# Fitting a minibinder to a nitrate reductase chaperone

How can a small protein cover exposed hydrophobic side chains while also satisfying the charged and polar groups around them? That is the problem posed by this site on the nitrate reductase molybdenum cofactor assembly chaperone from Negativicutes, where phenylalanine, methionine and leucine lie among carboxylates, amides and arginines.

Target sequence: MPRGVLLMETNRIQTPLLLTSYLFEYPSADWWEGVPTHAAAVVDVERPQSREVFEEFFGYIGETERQEFEDAYVRAFDFSQNTNLYLTTHNRTDFGKQSEEMLRYKQLFLDAGYDLERELPDYLPALLELAAAVPERTSLHILHEIQPKLELLRDRLIEAKLPYAFLLDVVLTEASALEGRTA

The starting binder has 66 residues and meets the target through two helices and their neighbouring loops.

Starting sequence: MTREERINKVFEENEEEVLKSFDLEYYEQYIKLANELPPESGKEPPKSPLTEEQIERIREEQKKRK

Computed backbone of the complex, before any changes:
Amino acid sequence: MPRGVLLMETNRIQTPLLLTSYLFEYPSADWWEGVPTHAAAVVDVERPQSREVFEEFFGYIGETERQEFEDAYVRAFDFSQNTNLYLTTHNRTDFGKQSEEMLRYKQLFLDAGYDLERELPDYLPALLELAAAVPERTSLHILHEIQPKLELLRDRLIEAKLPYAFLLDVVLTEASALEGRTA
Amino acid sequence: MTREERINKVFEENEEEVLKSFDLEYYEQYIKLANELPPESGKEPPKSPLTEEQIERIREEQKKRK
């Protein structure tokens, strides 16, 4: 534990956001090493419907040959730009709008006091990690800012029949449920 | 295997499909945007996981599509 747990605002959707961020990252050797730890964290997901999605996704990981899982990742997120993880790319016909969105997303990180290391600010796993690291109200603000892109990406993942779509359903429903309790 | 290594492997094993389906226009637009963002703390802009040679092969193949 870092210098004791400060009396800070809890973020009740932190765990599903962190799990989703992890599951959208490239399955490198270090990622594979982390699977048991992240799978164990699923018990901390409060909503049963969300927990079931994570359980099924980790089951899919365990049932899929490692090289096939890695190939599928690259095909989905590096070669099919319809399902690209860099959220502003979905404004393909309007470069100026894309530039404005990119700067807006960068501001989300700056306002929270975070510095991006190697990723552009529209990278989905980075945005989810940010949303998990901030208080609930700020987390909801971030998720609302990117919500149109999350919905578009989810729909495209569904059309492509990719199981990652269910992970975005988790993010959207967790945010909606949390907002219903705090609004 | 690193993401870049996997991308290269998938490209080579599925060359015909990749050359036809890769959306080069969106890729080039995104790289241009990434290079125009203000650098953060002296960091280099993000690099493409595809090589220049792979991009040129995609560009040449897609000029044939009409």

All structures and binding outcomes here are predicted by computation, and none has been measured. Each step makes one or more swaps in the binder and compares the result with the template, the best design so far. Swaps are carried forward only when the variant is superior.

## Step 1: Phe22Ser + Lys32Val + Leu33Tyr

The binder's loop residue Phe22 rests against target Phe79 and Gln81. In helix 2, Lys32 grazes target Phe95, while Leu33 sits among target Phe95, Gln98, Ser99 and Met102.

The variant is inferior by the score. It cannot be placed reliably on the target, so its contacts are unknown. Losing an aromatic ring at 22 or crowding position 33 could be responsible, but the swaps cannot be separated.

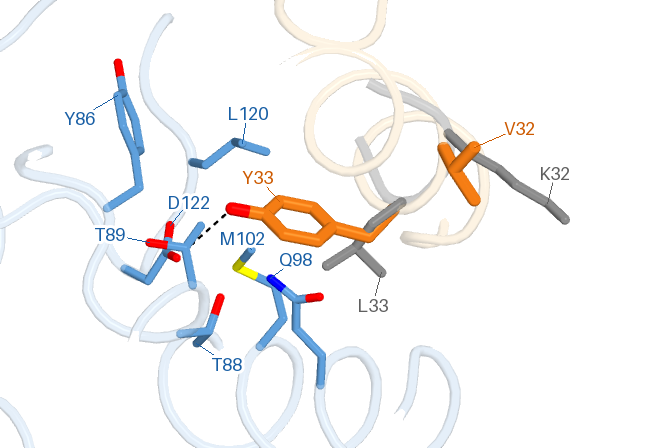
Leu33Tyr and Lys32Val, with old side chains in gray, new ones in orange and target residues, including Gln98 and Met102, in blue. Throughout, dashed lines are the polar contacts of just the one model drawn; the text goes by what most predictions agree on, which may be fewer bonds.

## Step 2: Asn8His + Pro38Asp

Asn8 in helix 1 has no lasting contact with the target, and Pro38 in a loop only brushes target Lys106.

The score is essentially unchanged. His8 finds no partner, and Asp38 forms no salt bridge with Lys106 despite its complementary charge.

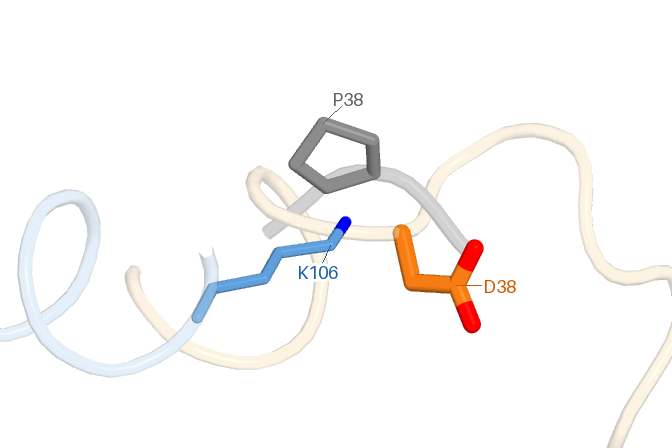
Pro38Asp beside target Lys106.

## Step 3: Lys9Glu + Ser41Asn

Lys9 in helix 1 forms a salt bridge with target Asp71, whereas loop residue Ser41 has no regular partner.

This pair scores level with the template. Glu9 gives up the bridge and just reaches target Gln67, while Asn41 hydrogen-bonds to target Asp115. The loss and gain may cancel, or both may matter little.

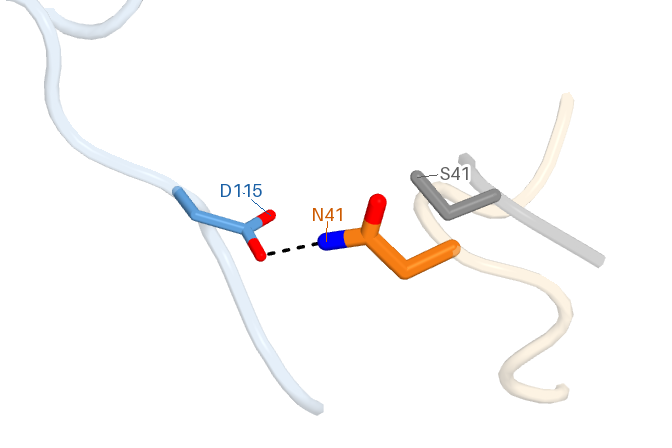
Ser41Asn with target Asp115.

## Step 4: Tyr30His

Tyr30 in helix 2 lies against target Tyr86, Thr89, Met102 and Leu120, and hydrogen-bonds to target Asp122.

By the score, histidine is comparable, so tyrosine stays. The smaller ring loses Met102 but keeps the other partners, including the bond to Asp122, which may be why it is tolerated.

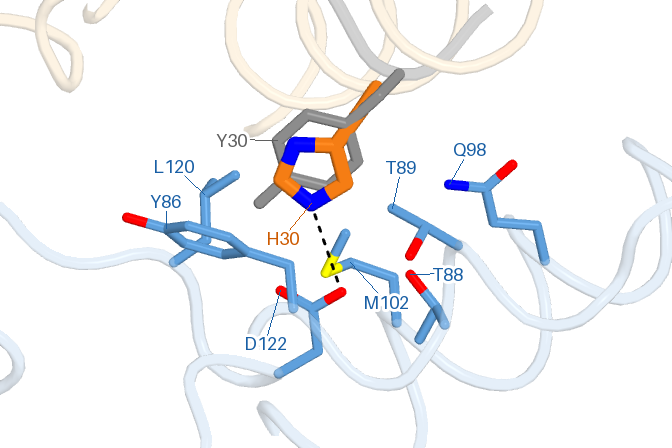
Tyr30His among target Tyr86, Thr89, Met102, Leu120 and Asp122.

## Step 5: Ile7Phe + Tyr26Phe

Ile7 in helix 1 covers target Val74, Asp78 and Phe79. The binder's Tyr26, in helix 2, touches target Gln81, Thr89 and Arg92.

The result is roughly a tie. Phe7 reaches the same partners as isoleucine, Phe26 loses Thr89, and binder Leu50 slips off target Phe79. The larger side chain at 7 brings no evident benefit in this pairing.

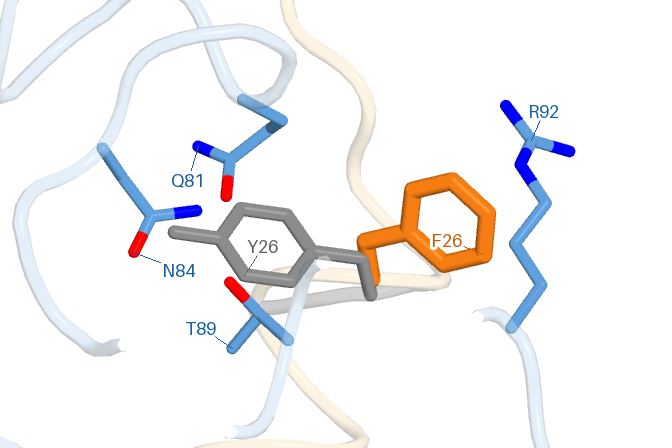
Binder Tyr26Phe near target Gln81, Asn84, Thr89 and Arg92.

## Step 6: Arg6Lys + Gln29Lys

Arg6 in helix 1 forms salt bridges with target Glu70 and Asp71 and leans on the target's Tyr26 and Val74. Gln29 in helix 2 contacts target Phe95 and hydrogen-bonds to target Gln98.

Little separates variant and template in score. Lys6 preserves arginine's contacts and adds a hydrogen bond to target Gln67, while Lys29 keeps Phe95 but loses the Gln98 bond. One change may offset the other.

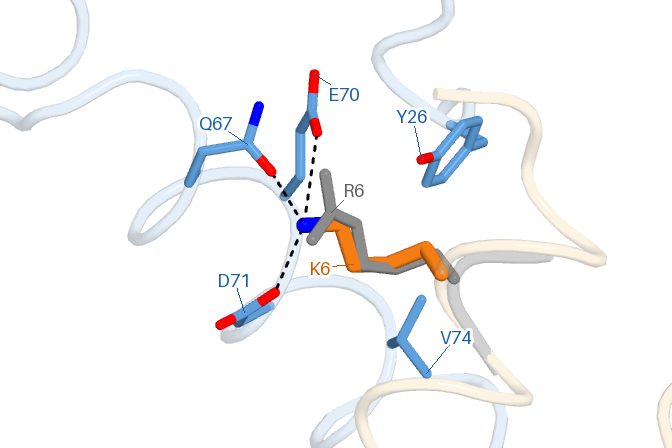
Arg6Lys with target Tyr26, Gln67, Glu70, Asp71 and Val74.

## Step 7: Leu33Ile

Leu33 in helix 2 occupies the patch formed by target Phe95, Gln98, Ser99 and Met102.

Isoleucine is superior by the score and enters the template. It touches the same residues, while elsewhere binder Leu37 gains target Pro121 and binder Asn14 loses its hydrogen bond to target Arg75. Isoleucine branches closer to the backbone and may fit this patch more snugly, though the contacts alone do not explain the gain.

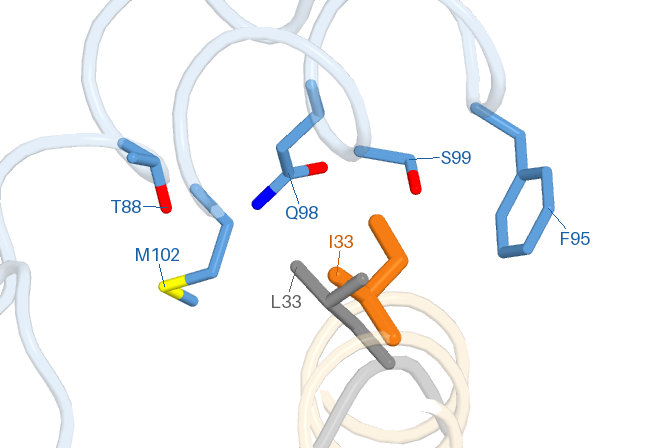
Leu33Ile against target Phe95, Gln98, Ser99 and Met102.

## Step 8: Gln29Lys

In the new template, Gln29 touches target Phe95 and hydrogen-bonds to both target Gln98 and the backbone of target Thr93.

The swap proves inferior by the score. Lys29 retains only the Phe95 contact. An amide can both donate and accept hydrogen bonds, whereas lysine only donates, so glutamine probably suits these partners better. The tie in step 6 may differ because that template had no Thr93 bond to lose, or because Arg6Lys compensated.

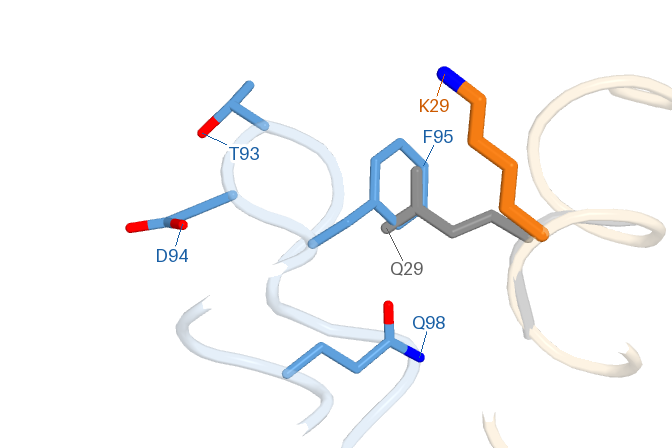
Gln29Lys beside target Thr93, Asp94, Phe95 and Gln98.

## Step 9: Arg6Lys + Tyr26Asn

Arg6 still pairs with target Glu70 and Asp71. Binder Tyr26 now lies against target Thr89 and Arg92, with a hydrogen bond to the Thr89 backbone.

Together the swaps earn a superior score, and both are kept. Lys6 maintains the salt bridges and packing, and Asn26 keeps the backbone bond without the ring's packing. A compact polar residue may be enough at 26, but neither swap is tested alone, so the credit cannot be assigned.

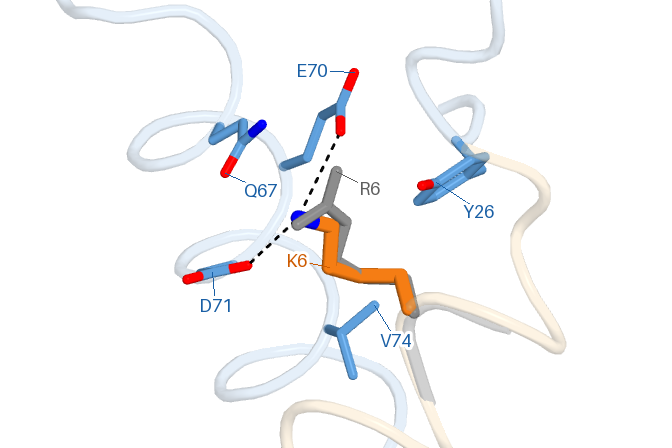
Arg6Lys facing target Glu70 and Asp71, with target Tyr26, Gln67 and Val74 also drawn.

## Step 10: Val18Ile + Tyr30His

Val18 in helix 1 touches target Phe79. Tyr30 contacts target Tyr86, Thr89, Met102 and Leu120 and bonds to target Asp122.

By the score this variant is superior, and it becomes the template. Ile18 stays on Phe79, which binder Phe22 now contacts again. His30 holds Tyr86, Thr89 and the Asp122 bond but releases Met102 and Leu120. Since histidine alone was neutral in step 4, fuller packing around Phe79 is a plausible cause, although the template has changed since then.

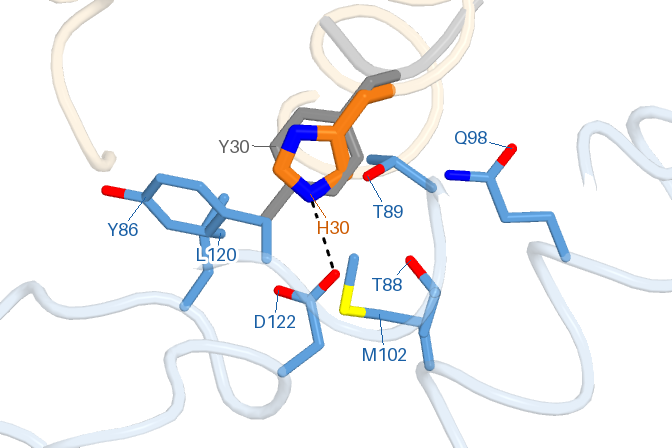
Tyr30His with target Tyr86, Thr89, Met102, Leu120 and Asp122.

## Step 11: Ile7Phe + Glu40Lys

Ile7 sits on target Val74, Asp78 and Phe79, and loop residue Glu40 lies near the like charge of target Asp115.

The combination scores as inferior. Lys40 finds no stable partner, Phe7 and binder Lys6 both lose Val74, and binder Met1 and Thr2 lose their backbone hydrogen bonds to target Tyr26. The ring may displace the start of helix 1 here. It was tolerated in step 5, however, so the altered template or Glu40Lys may also be responsible.

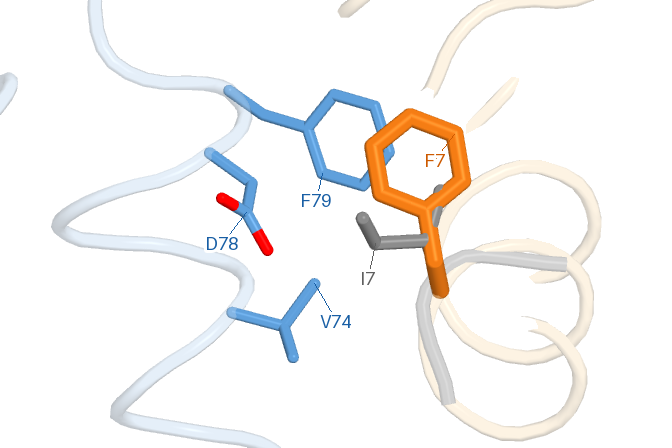
Ile7Phe over target Val74, Asp78 and Phe79.

## Step 12: Glu13Pro + Ile18Val + Glu44Pro

In helix 1, Glu13 lies close to the similarly charged target Asp71, and Ile18 touches target Phe79. Loop residue Glu44 forms a salt bridge with target Arg118.

An inferior score leaves the template in place. Neither proline engages the target, the Arg118 bridge disappears, and binder Lys9 loses its bridge to Asp71. Val18 still reaches Phe79. Proline lacks a backbone NH and may distort helix 1, but any of these swaps could contribute.

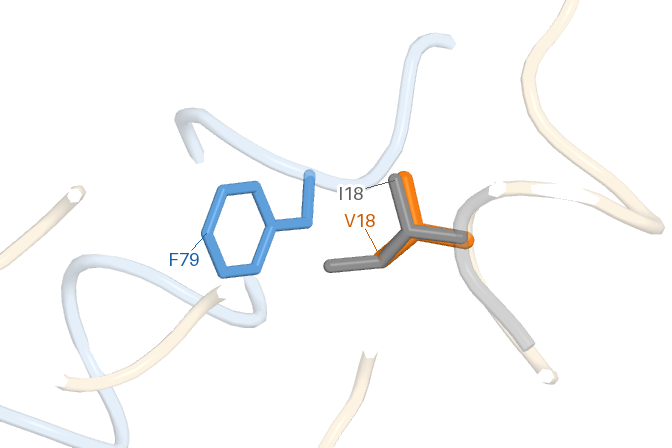
Ile18Val next to target Phe79.

## Step 13: Ser41Asp

Ser41, in the loop after helix 2, makes no persistent contact with the target.

The score hardly moves, and serine stays. Asp41 is equally unengaged, which fits a position with little influence on the interface.

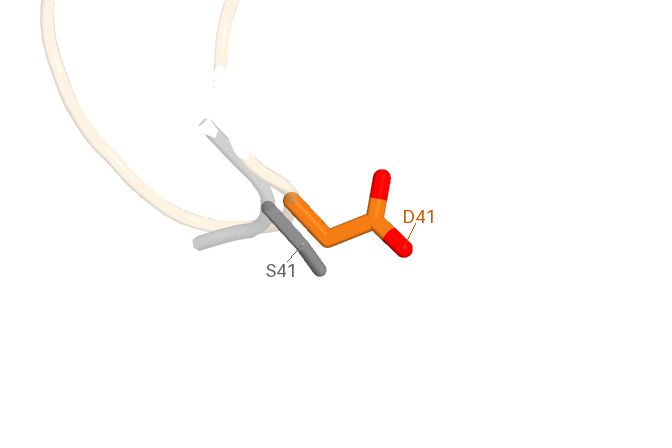
Ser41Asp, with no target residue near enough to be drawn.

## Step 14: Ser41Asp + Pro46Phe + Leu50Phe

These are all loop positions. Ser41 has no target partner, Pro46 touches target Arg118 and Leu120, and Leu50 touches target Phe79.

The variant is superior by the score, and all three swaps pass into the template. Phe46 spreads across target Tyr86, Glu119 and Leu120, while Phe50 covers target Asp78 as well as Phe79. Asp41 remains unpaired and was neutral alone, so the gain probably comes from one or both rings burying more of the target's surface.

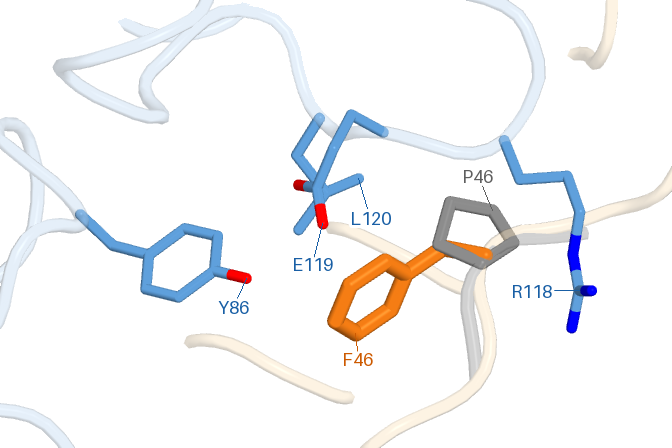
Pro46Phe among target Tyr86, Arg118, Glu119 and Leu120.

## Step 15: Asn8Arg

Asn8 in helix 1 still has no consistent partner on the target.

Arginine scores on a par with it and is not adopted. Like histidine in step 2, it makes no lasting contact, suggesting that this position lies outside the binding surface.

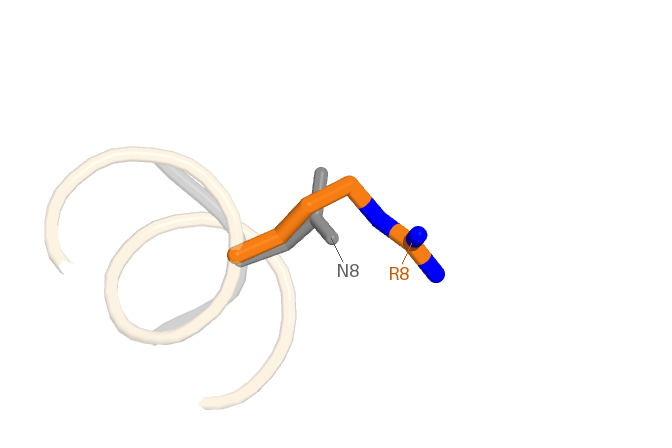
Asn8Arg, with no target residue within drawing range.

## Step 16: Tyr27His + Lys47Glu

Tyr27 in helix 2 only skims target Gln81, and loop residue Lys47 has a similarly faint contact with target Arg118.

Judged by the score, the pair is inferior. His27 still skims Gln81, and Glu47 does not pair with Arg118. Packing is lost elsewhere: binder Asn26, Glu44 and Phe46 no longer rest on target Arg92, Arg118 and Glu119, respectively. The cost may therefore be indirect.

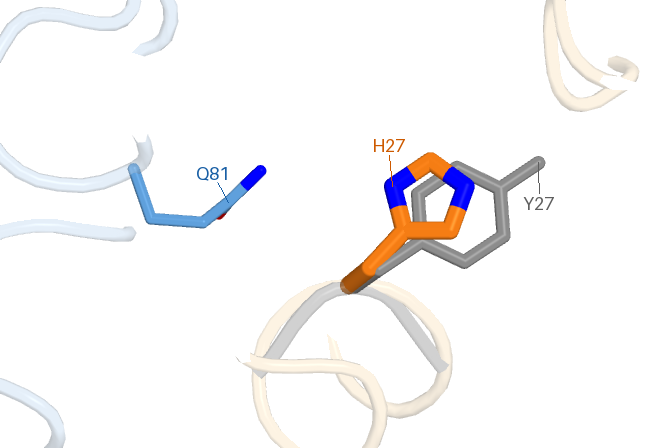
Tyr27His near target Gln81.

## Step 17: Tyr27His

Here Tyr27, with its marginal contact to target Gln81, is swapped while Lys47 stays.

The single swap is also inferior by the score, so it needs no help from Lys47Glu to do harm. His27 remains at the edge of Gln81, and the packing lost in step 16 is lost again, despite some new contacts elsewhere. Tyrosine may support the binder's own shape and thereby position other residues.

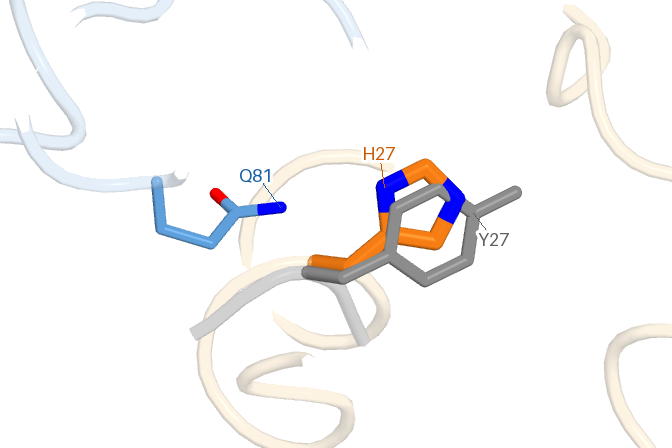
Tyr27His alongside target Gln81.

## Step 18: Lys32Glu

Lys32 in helix 2 lies against target Phe95.

The two versions score about equally, and lysine is retained. Glu32 also rests on Phe95, suggesting that the contact uses the side chain's methylene groups and depends little on charge.

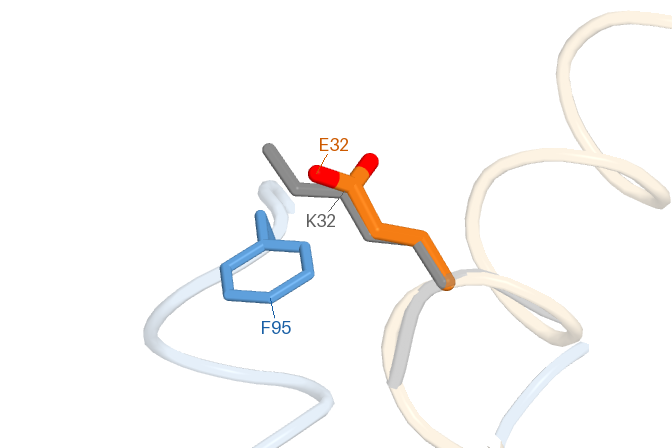
Lys32Glu beside target Phe95.

## The resulting design

The best design is the template from step 14. It carries Arg6Lys + Val18Ile + Tyr26Asn + Tyr30His + Leu33Ile + Ser41Asp + Pro46Phe + Leu50Phe. It is far superior to the start by the score, and its interface is predicted with confidence.

Final sequence: MTREEKINKVFEENEEEILKSFDLENYEQHIKIANELPPEDGKEPFKSPFTEEQIERIREEQKKRK

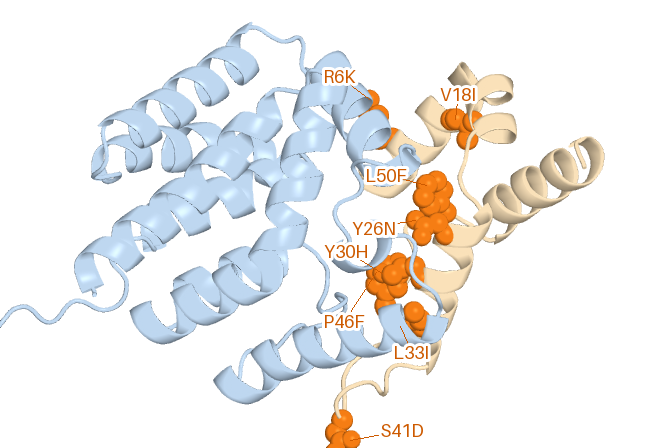
The whole final complex, with the target in pale blue, the binder in pale orange and side chains that differ from the start as orange spheres.

## What this target wants from a binder

The predictions favor hydrophobic cover around target Phe79, supplied by binder Ile7, Val10, Phe11, Ile18, Phe22 and Phe50. On the patch around target Phe95 and Met102, they prefer isoleucine to leucine at binder position 33, the only gain traced to a single swap. The favored design also lays Phe46 over target Tyr86 and Leu120.

Around this packing, the models favor matched polar groups. A positive side chain at binder position 6 meets target Glu70 and Asp71, and binder Arg3 and Glu44 pair with target Asp78 and Arg118. A small amide serves at 26, glutamine at 29 bonds to target Thr93 and Gln98, and a hydrogen-bonding ring at 30 reaches target Asp122. Binder positions 8 and 41 tolerate the polar swaps tried, and 32 accepts either charge.

The predictions argue against histidine at binder position 27, slight as its direct contact is, and against lysine at 29 when the glutamine's hydrogen bonds are both in place. Serine at 22, tyrosine at 33 and proline within helix 1 also call for caution, although each appears only in combination. Phenylalanine at 7 shows no predicted advantage in either pairing tried.